The target is 2,4-dihydroxyhept-2-ene-1,7-dioic acid aldolase from Porticoccus, possibly just one domain of it: MILAGIFINRLKVKQLNNMTTEAIVKTEFGALYLKKLCRHFAHKIPATISGSQGRIEFPFGPCRINVNDEQMHLHIEVDDAAEMDRAEQVVAEHLIRMANKDEPTVKWIRNNPALENTAI

The starting binder is a 115-residue nanobody: QVQLQESGGGLVQAGGSLRLSCAASGSVLGGNMVTWYRQAPGKQREWVATMWGGTKTMYASSVEGRFTLSRDNAKNTVYLQMNSLKPEDTAVYYCNLDLRAEDYWGQGTQVTVSS

Predicted structure:
Amino acid sequence: MILAGIFINRLKVKQLNNMTTEAIVKTEFGALYLKKLCRHFAHKIPATISGSQGRIEFPFGPCRINVNDEQMHLHIEVDDAAEMDRAEQVVAEHLIRMANKDEPTVKWIRNNPALENTAI
Amino acid sequence: QVQLQESGGGLVQAGGSLRLSCAASGSVLGGNMVTWYRQAPGKQREWVATMWGGTKTMYASSVEGRFTLSRDNAKNTVYLQMNSLKPEDTAVYYCNLDLRAEDYWGQGTQVTVSS
């Protein structure tokens, strides 16, 4: 009972202070697309690549990118819920525009505690 | 096709101020990244400032505290207010819009700061 109350409070605070969305994009070209995305934005805002990971510091909040040979994991955090629709659109538009080897799809899932449990 | 036009450049003495304008031919500045760059003769183009939405801004360290971005939605215009200008701010200033992963550029406006 007490542990359940603490857990609920943490989820409630997380949803109020941080709005997040993520997508799993199936593609074998994730390393290429990571480089293209980060290089495009690095001329406009801080963006870095380290191995199979990237981070783009958008004015609305950070976008983290993790890739392997099967998928790209996109994670966006916004500092204002009103930014979420546009943040998702900007990241997906740029990925799709740069995806010259396949036609990946991007499906966003927001602030979903069930996704945290289904990551397994 | 989006068209961007910069204006407001000119000659000013060190310590002075100028306001640059970047006007778009349509309602495309809100929600998209608008970036100011500058290029001095013989140098590579350098990032100056970026605006997102209408209130979120980022500045290069060399101009932070002196330059301020703003927007007038009714005029489809982004402004760069440049205060405490220095001779090293002398350059052609370019406005860039990132729309749907394509870059749109203005023609540039010359800023010259004399000592």
């Amino acid at each position: 009972m007490i542990l359940a109350g603490i857990f609920i409070n943490r989820l409630k605070v997380k949803q109020l202070n941080n709005m997040t969305t993520e997508a799993i994009v199936k593609t074998e070209f994730g390393a290429l697309y990571l480089k293209k995305l980060c290089r495009h934005f690095a001329h406009k805002i801080p963006a870095t690549i380290s191995g199979s990971q990237g981070r783009i510091e958008f004015p609305f909040g950070p976008c983290r990118i993790n890739v392997n040979d099967e998928q790209m994991h996109l994670h966006i955090e916004v500092d204002d819920a009103a930014e979420m629709d546009r943040a998702e659109q900007v990241v997906a538009e740029h990925l799709i525009r740069m995806a010259n080897k396949d036609e990946p799809t991007v499906k966003w899932i927001r602030n979903n505690p069930a996704l945290e449990n289904t990551a397994i | 096709q989006v068209q961007l036009q910069e204006s407001g450049g000119g000659l000013v003495q060190a310590g002075g101020s100028l306001r640059l304008s970047c006007a778009a031919s349509g309602s495309v500045l809100g929600g998209n990244m608008v970036t100011w760059y500058r290029q001095a003769p013989g140098k590579q183009r350098e990032w100056v400032a970026t605006m997102w939405g209408g209130t979120k801004t980022m500045y290069a360290s060399s101009v932070e505290g002196r330059f301020t971005l703003s927007r007038d939605n009714a005029k489809n215009t982004v402004y760069l207010q440049m205060n405490s200008l220095k001779p090293e701010d002398t350059a052609v200033y370019y406005c860039n819009l990132d729309l749907r992963a394509e870059d749109y550029w203005g023609q540039g406006t010359q800023v010259t700061v004399s000592s």

The site combines a helical stretch of the target carrying K36, H40, F41, H43 and K44 with another carrying E83, R86, V90, E93, H94, R97 and M98. The target's strand residue F58 and loop residues I45, P59, F60 and D79 complete it. The binder meets this surface with its three variable loops, CDR1 to CDR3, and with framework residues Y37 and W47.

Numbering is sequential along each chain, not by an antibody scheme. Each step mutates the best design so far and is compared with it. All structures are computed, and every verdict on binding comes from a predicted interface score rather than a measurement.

## Step 1

What does T35->W in CDR1 do?

The variant is expected to be a much weaker binder. Threonine only grazes target K44, whereas tryptophan packs on K44, I45 and P59. However, binder T50 loses its hydrogen bond to the target K44 backbone, and binder W52 and K56 lose their packing on target P59. The large ring probably crowds out its neighbors.

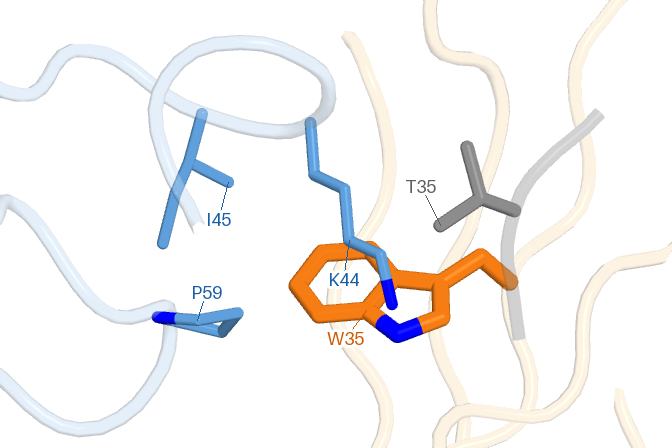
T35->W near target K44, I45 and P59, with the old side chain gray, the new one orange and target residues blue. Throughout, dashed lines are the polar contacts of just the one model drawn; the description keeps to bonds found in a majority of the models.

## Step 2

How do N32->D and M33->L in CDR1 fare with N96->Y in CDR3?

Together they are inferior by the score. Aspartate adds little, and leucine keeps target F41 but trades K44 and I45 for P59. Tyrosine retains the hydrogen bond to target K44 and adds packing, yet binder D103 loses its salt bridge to that lysine, which may outweigh the gain.

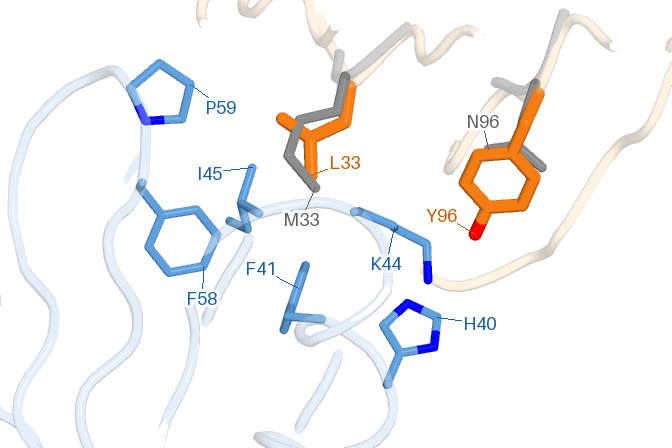
M33->L and N96->Y near target F41, K44, I45 and P59.

## Step 3

What follows from T55->S in CDR2 with D98->L and L99->K in CDR3?

A far weaker binder is expected, and the model cannot place it confidently. Binder T55 and L99 have no steady contacts to lose, but D98 hydrogen-bonds to target H40 and H94. Leucine cannot do that, making it the likeliest cause.

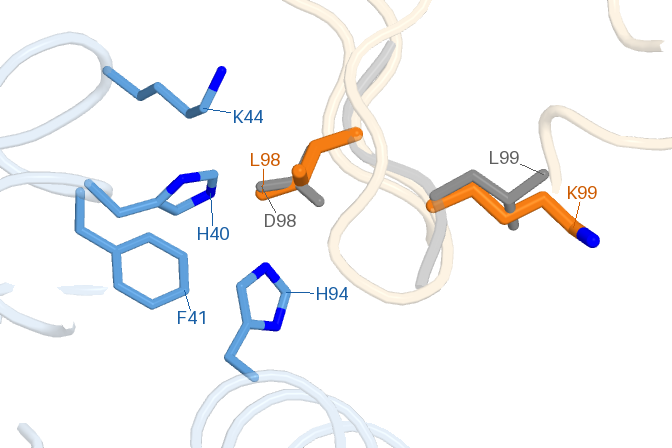
D98->L and L99->K, overlaid on the earlier pose, near target H40, K44 and H94.

## Step 4

How does W52->Y in CDR2 combine with D98->L and A101->W in CDR3?

The combination is far inferior by the score and has no reliable pose. Binder W52 ordinarily packs on target P59, F60, R86 and V90 and hydrogen-bonds to E83. Shrinking it, enlarging A101 and removing the polar group of D98 could each contribute.

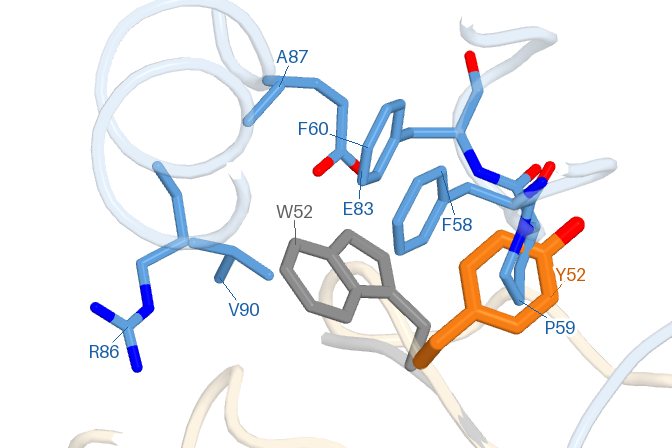
W52->Y, overlaid on the earlier pose, near target P59, F60, E83, R86 and V90.

## Step 5

What about T35->Q with A101->L?

This pair is expected to be a much weaker binder. Longer side chains replace a threonine beside target K44 and an alanine resting on target H94 and R97. Either might fit poorly, but the pose is too uncertain to tell.

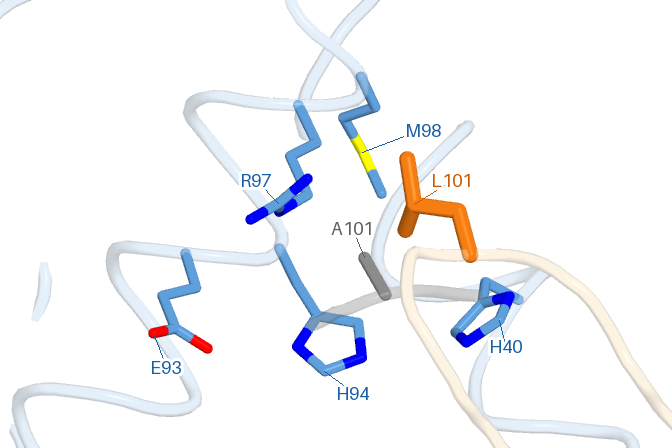
A101->L near target H40, H94 and R97.

## Step 6

Where do K56->Y in CDR2 and D98->Q leave the design?

By the score it is greatly inferior, and its placement is unresolved. Tyrosine cannot make the salt bridge from binder K56 to target D79. Glutamine can still form hydrogen bonds, but may be too long or too neutral to replace aspartate between target H40 and H94.

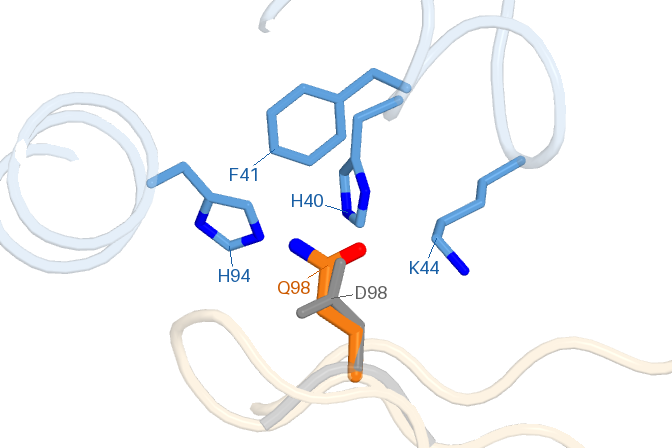
D98->Q, overlaid on the earlier pose, near target H40, K44 and H94.

## Step 7

What happens with T50->W and W52->Y, both in CDR2?

The result is expected to be a weaker binder. The new tryptophan packs on target I45 and P59 but gives up the hydrogen bond to the K44 backbone. Tyrosine preserves the packing at position 52 while losing the bond to target E83, so the tryptophan's ring NH may matter there.

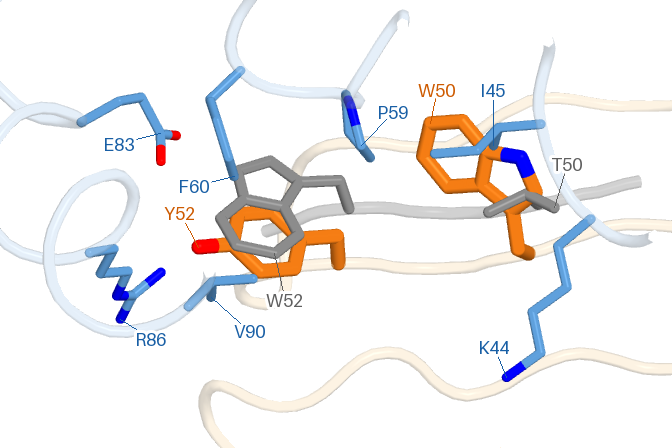
T50->W and W52->Y near target K44, I45, P59, F60 and E83.

## Step 8

How do G31->I, K56->L and R100->S, one in each CDR, perform?

The trio is inferior by the score. Position 31 gains a backbone hydrogen bond to target R86, and position 100 remains marginal. Leucine still packs on target P59 and F60 but loses E83 and the D79 salt bridge, suggesting that this acidic corner suits a positive charge.

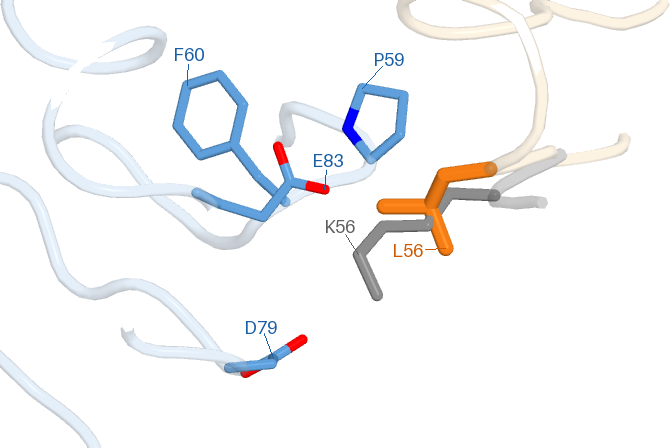
K56->L near target P59, F60, D79 and E83.

## Step 9

What does R100->H do alone?

The score is essentially unchanged, and the mutation is not kept. Arginine only brushes target E93 and R97, while histidine hydrogen-bonds to E93. A bond at the rim may gain little because water offers similar partners.

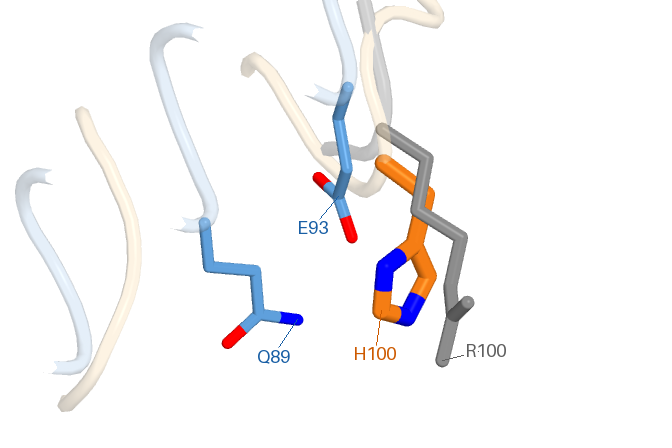
R100->H near target Q89 and E93.

## Step 10

What comes of pairing M58->W in CDR2 with A101->W?

A much weaker binder is expected, with no dependable pose. Binder M58 lies against target I45, P46 and P59, and A101 against target H94 and R97. One or both rigid tryptophans may be too bulky for these spots.

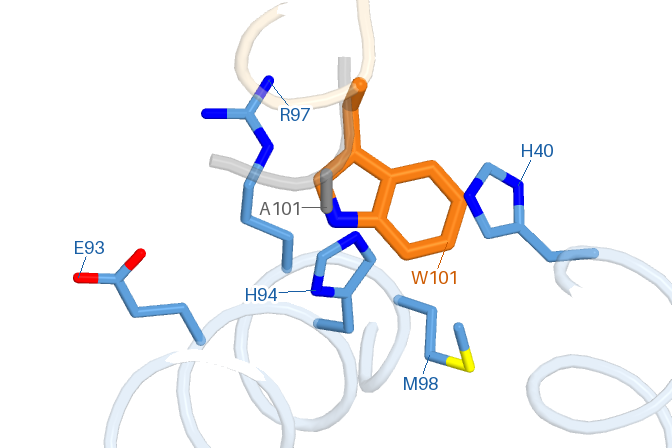
A101->W near target H40, H94 and R97.

## Step 11

How does the design respond to N32->Q, K56->F and D98->Y?

It is far inferior by the score, and the model settles on no clear complex. Binder N32 has no steady partner, so suspicion falls on the aromatics, which remove the charges facing target D79 and the H40/H94 pair.

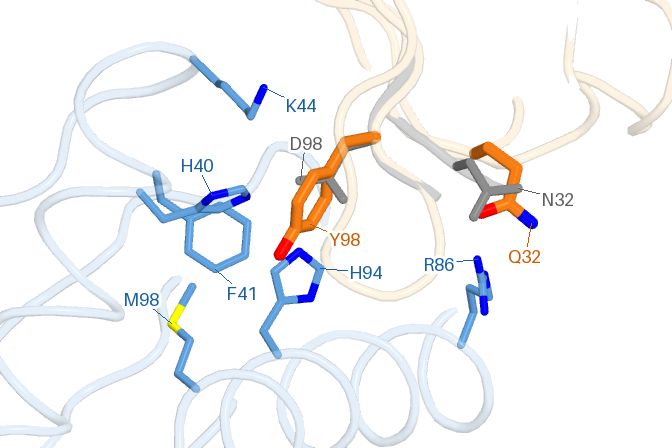
D98->Y and N32->Q, overlaid on the earlier pose, near target H40, R86 and H94.

## Step 12

What is the effect of N32->S with T50->N?

The variant is about level by the score and is set aside. Position 32 stays out of contact. Asparagine only skims target K44, I45 and P59, losing threonine's hydrogen bond to the K44 backbone. That bond therefore seems dispensable.

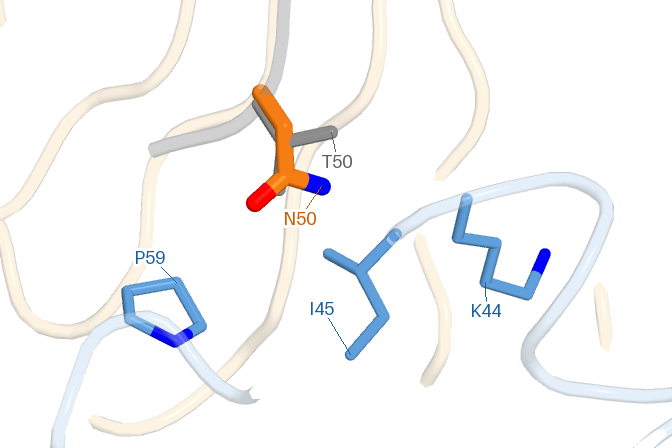
T50->N near target K44, I45 and P59.

## Step 13

How does N32->Q fare with T35->V?

This variant is expected to be a stronger binder and becomes the best design so far. Glutamine makes no steady contact, but valine turns a glancing touch on target K44 into packing. Valine is the likelier contributor: it swaps threonine's hydroxyl for a methyl, suiting lysine's hydrocarbon stem without adding bulk.

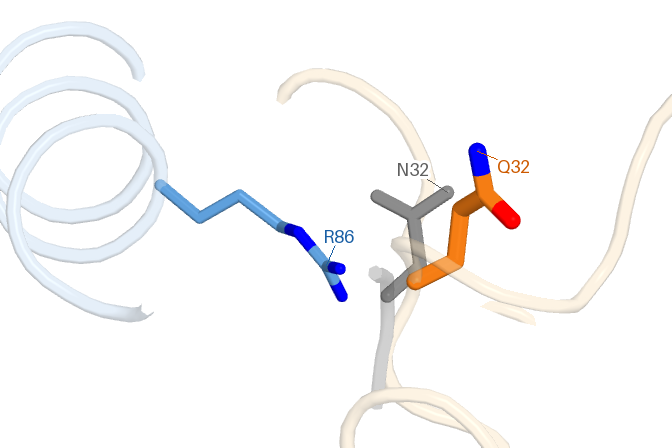
N32->Q near target R86.

## Step 14

With Q32 and V35 in place, what does T50->L do?

It is superior by the score and is carried forward. Leucine loses the hydrogen bond to the target K44 backbone and only lightly touches K44, I45 and P59. Binder Y37 gains a hydrogen bond to target H43, but binder N96 loses its bond and M58 sheds some packing. These contacts do not readily explain the improvement.

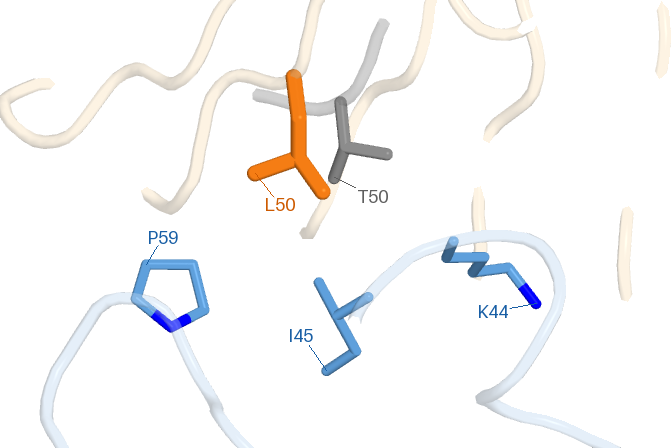
T50->L near target K44, I45 and P59.

## Step 15

What results from Q32->N with A101->Y and E102->I in CDR3?

A stronger binder is expected, and all three mutations are kept. The restored asparagine has no steady contact. Tyrosine extends alanine's packing on target H94 and R97 to K36, H40 and M98, while its backbone hydrogen-bonds to both histidines. Isoleucine gives up the salt bridge to target R97 but still packs there. The tyrosine's broad contact probably drives the gain, though it is not tested alone.

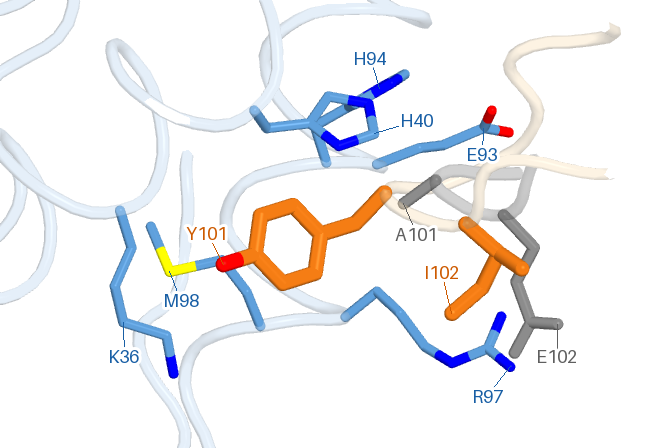
A101->Y and E102->I near target K36, H40, H94, R97 and M98.

## Step 16

What do V35->R and G53->L in CDR2 bring?

The variant is far inferior by the score and cannot be positioned reliably. Arginine would put a long, positive side chain beside target K44. Leucine may crowd the spot where the backbone of binder G53 hydrogen-bonds to target R86.

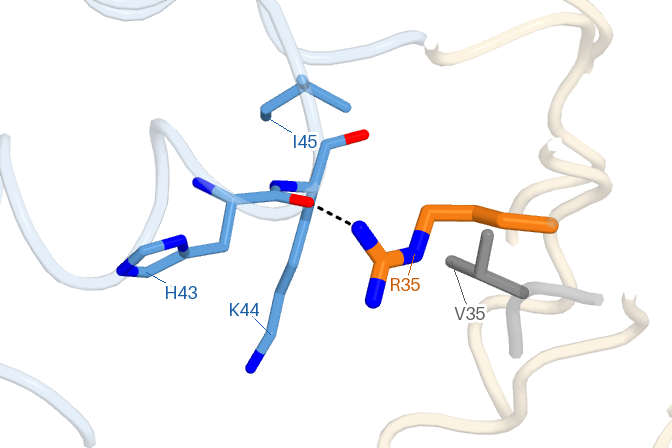
V35->R near target H43, K44 and I45.

## Step 17

How do G53->R, K56->V and Y101->L work together?

They are expected to give a far weaker binder, and the pose is uncertain. Arginine would face the like charge of target R86, valine cannot pair with target D79, and leucine lacks tyrosine's broad ring. Any of these could be responsible.

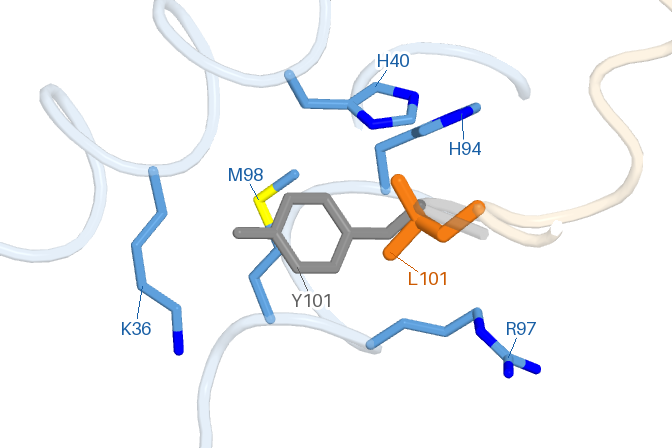
Y101->L near target K36, H40, H94, R97 and M98.

## Step 18

What about N96->P, I102->V and D103->E, all in CDR3?

This set is much inferior by the score, with no trustworthy complex. Proline may distort the base of the loop, and valine offers target R97 less surface. The longer glutamate may miss the hydrogen bond to target H43 and the salt bridge to K44 that binder D103 makes.

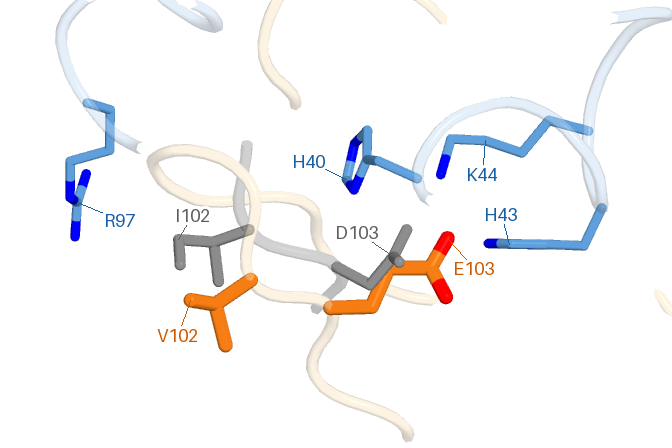
D103->E and I102->V, overlaid on the earlier pose, near target H43, K44 and R97.

## Step 19

What follows from T55->L, M58->L and D98->E?

The variant is expected to be a much weaker binder and has no settled pose. Binder T55 grazes target E83 and M58 packs on P59, while D98 bonds to target H40 and H94 and now forms a salt bridge with K44. Glutamate keeps the charge, so length may matter, although the leucines could also be at fault.

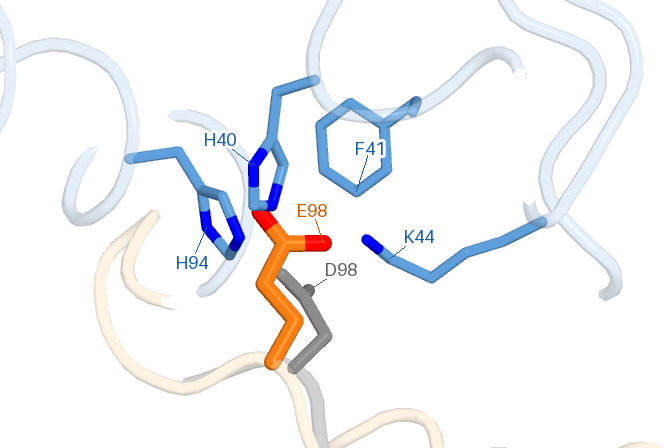
D98->E, overlaid on the earlier pose, near target H40, K44 and H94.

## What the target wants

The best design overall comes from step 15 and carries T35->V, T50->L, A101->Y and E102->I. It has a confidently modelled interface and is expected to be a far stronger binder than the start.

Its sequence is: QVQLQESGGGLVQAGGSLRLSCAASGSVLGGNMVVWYRQAPGKQREWVALMWGGTKTMYASSVEGRFTLSRDNAKNTVYLQMNSLKPEDTAVYYCNLDLRYIDYWGQGTQVTVSS

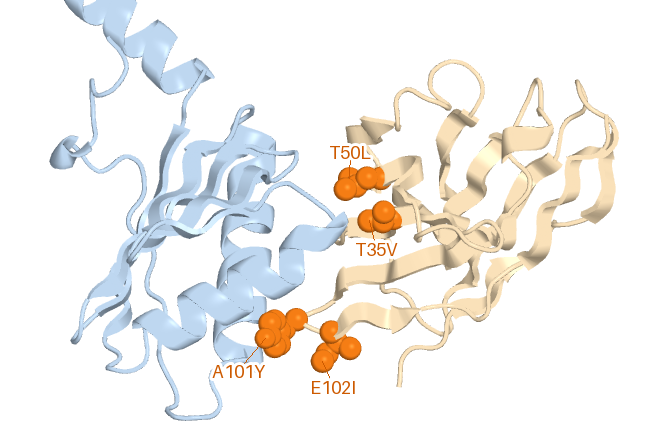
The final complex, with the target pale blue, the binder pale orange and side chains that differ from the start as orange spheres.

Around target H40, H43, K44 and H94, the predictions favor short acids at binder positions 98 and 103, compact V35 against the lysine's stem, and framework Y37 and W47 bonding to the target backbone. They favor tyrosine at 101 across the two helical stretches, with isoleucine at 102 on target R97. On the other side, they favor binder W52 over target P59, F60 and V90, glycine at 53 beside target R86, and lysine at 56 facing target D79. Leucine is preferred at 50, while 32 and 100 appear more tolerant.

The predictions disfavor large side chains at 35, added bulk at 53, loss of charge at 56 and any tested replacement of binder D98. Apart from tryptophan at 35, these warnings rest on combined mutations, so the blame on any one position remains an inference.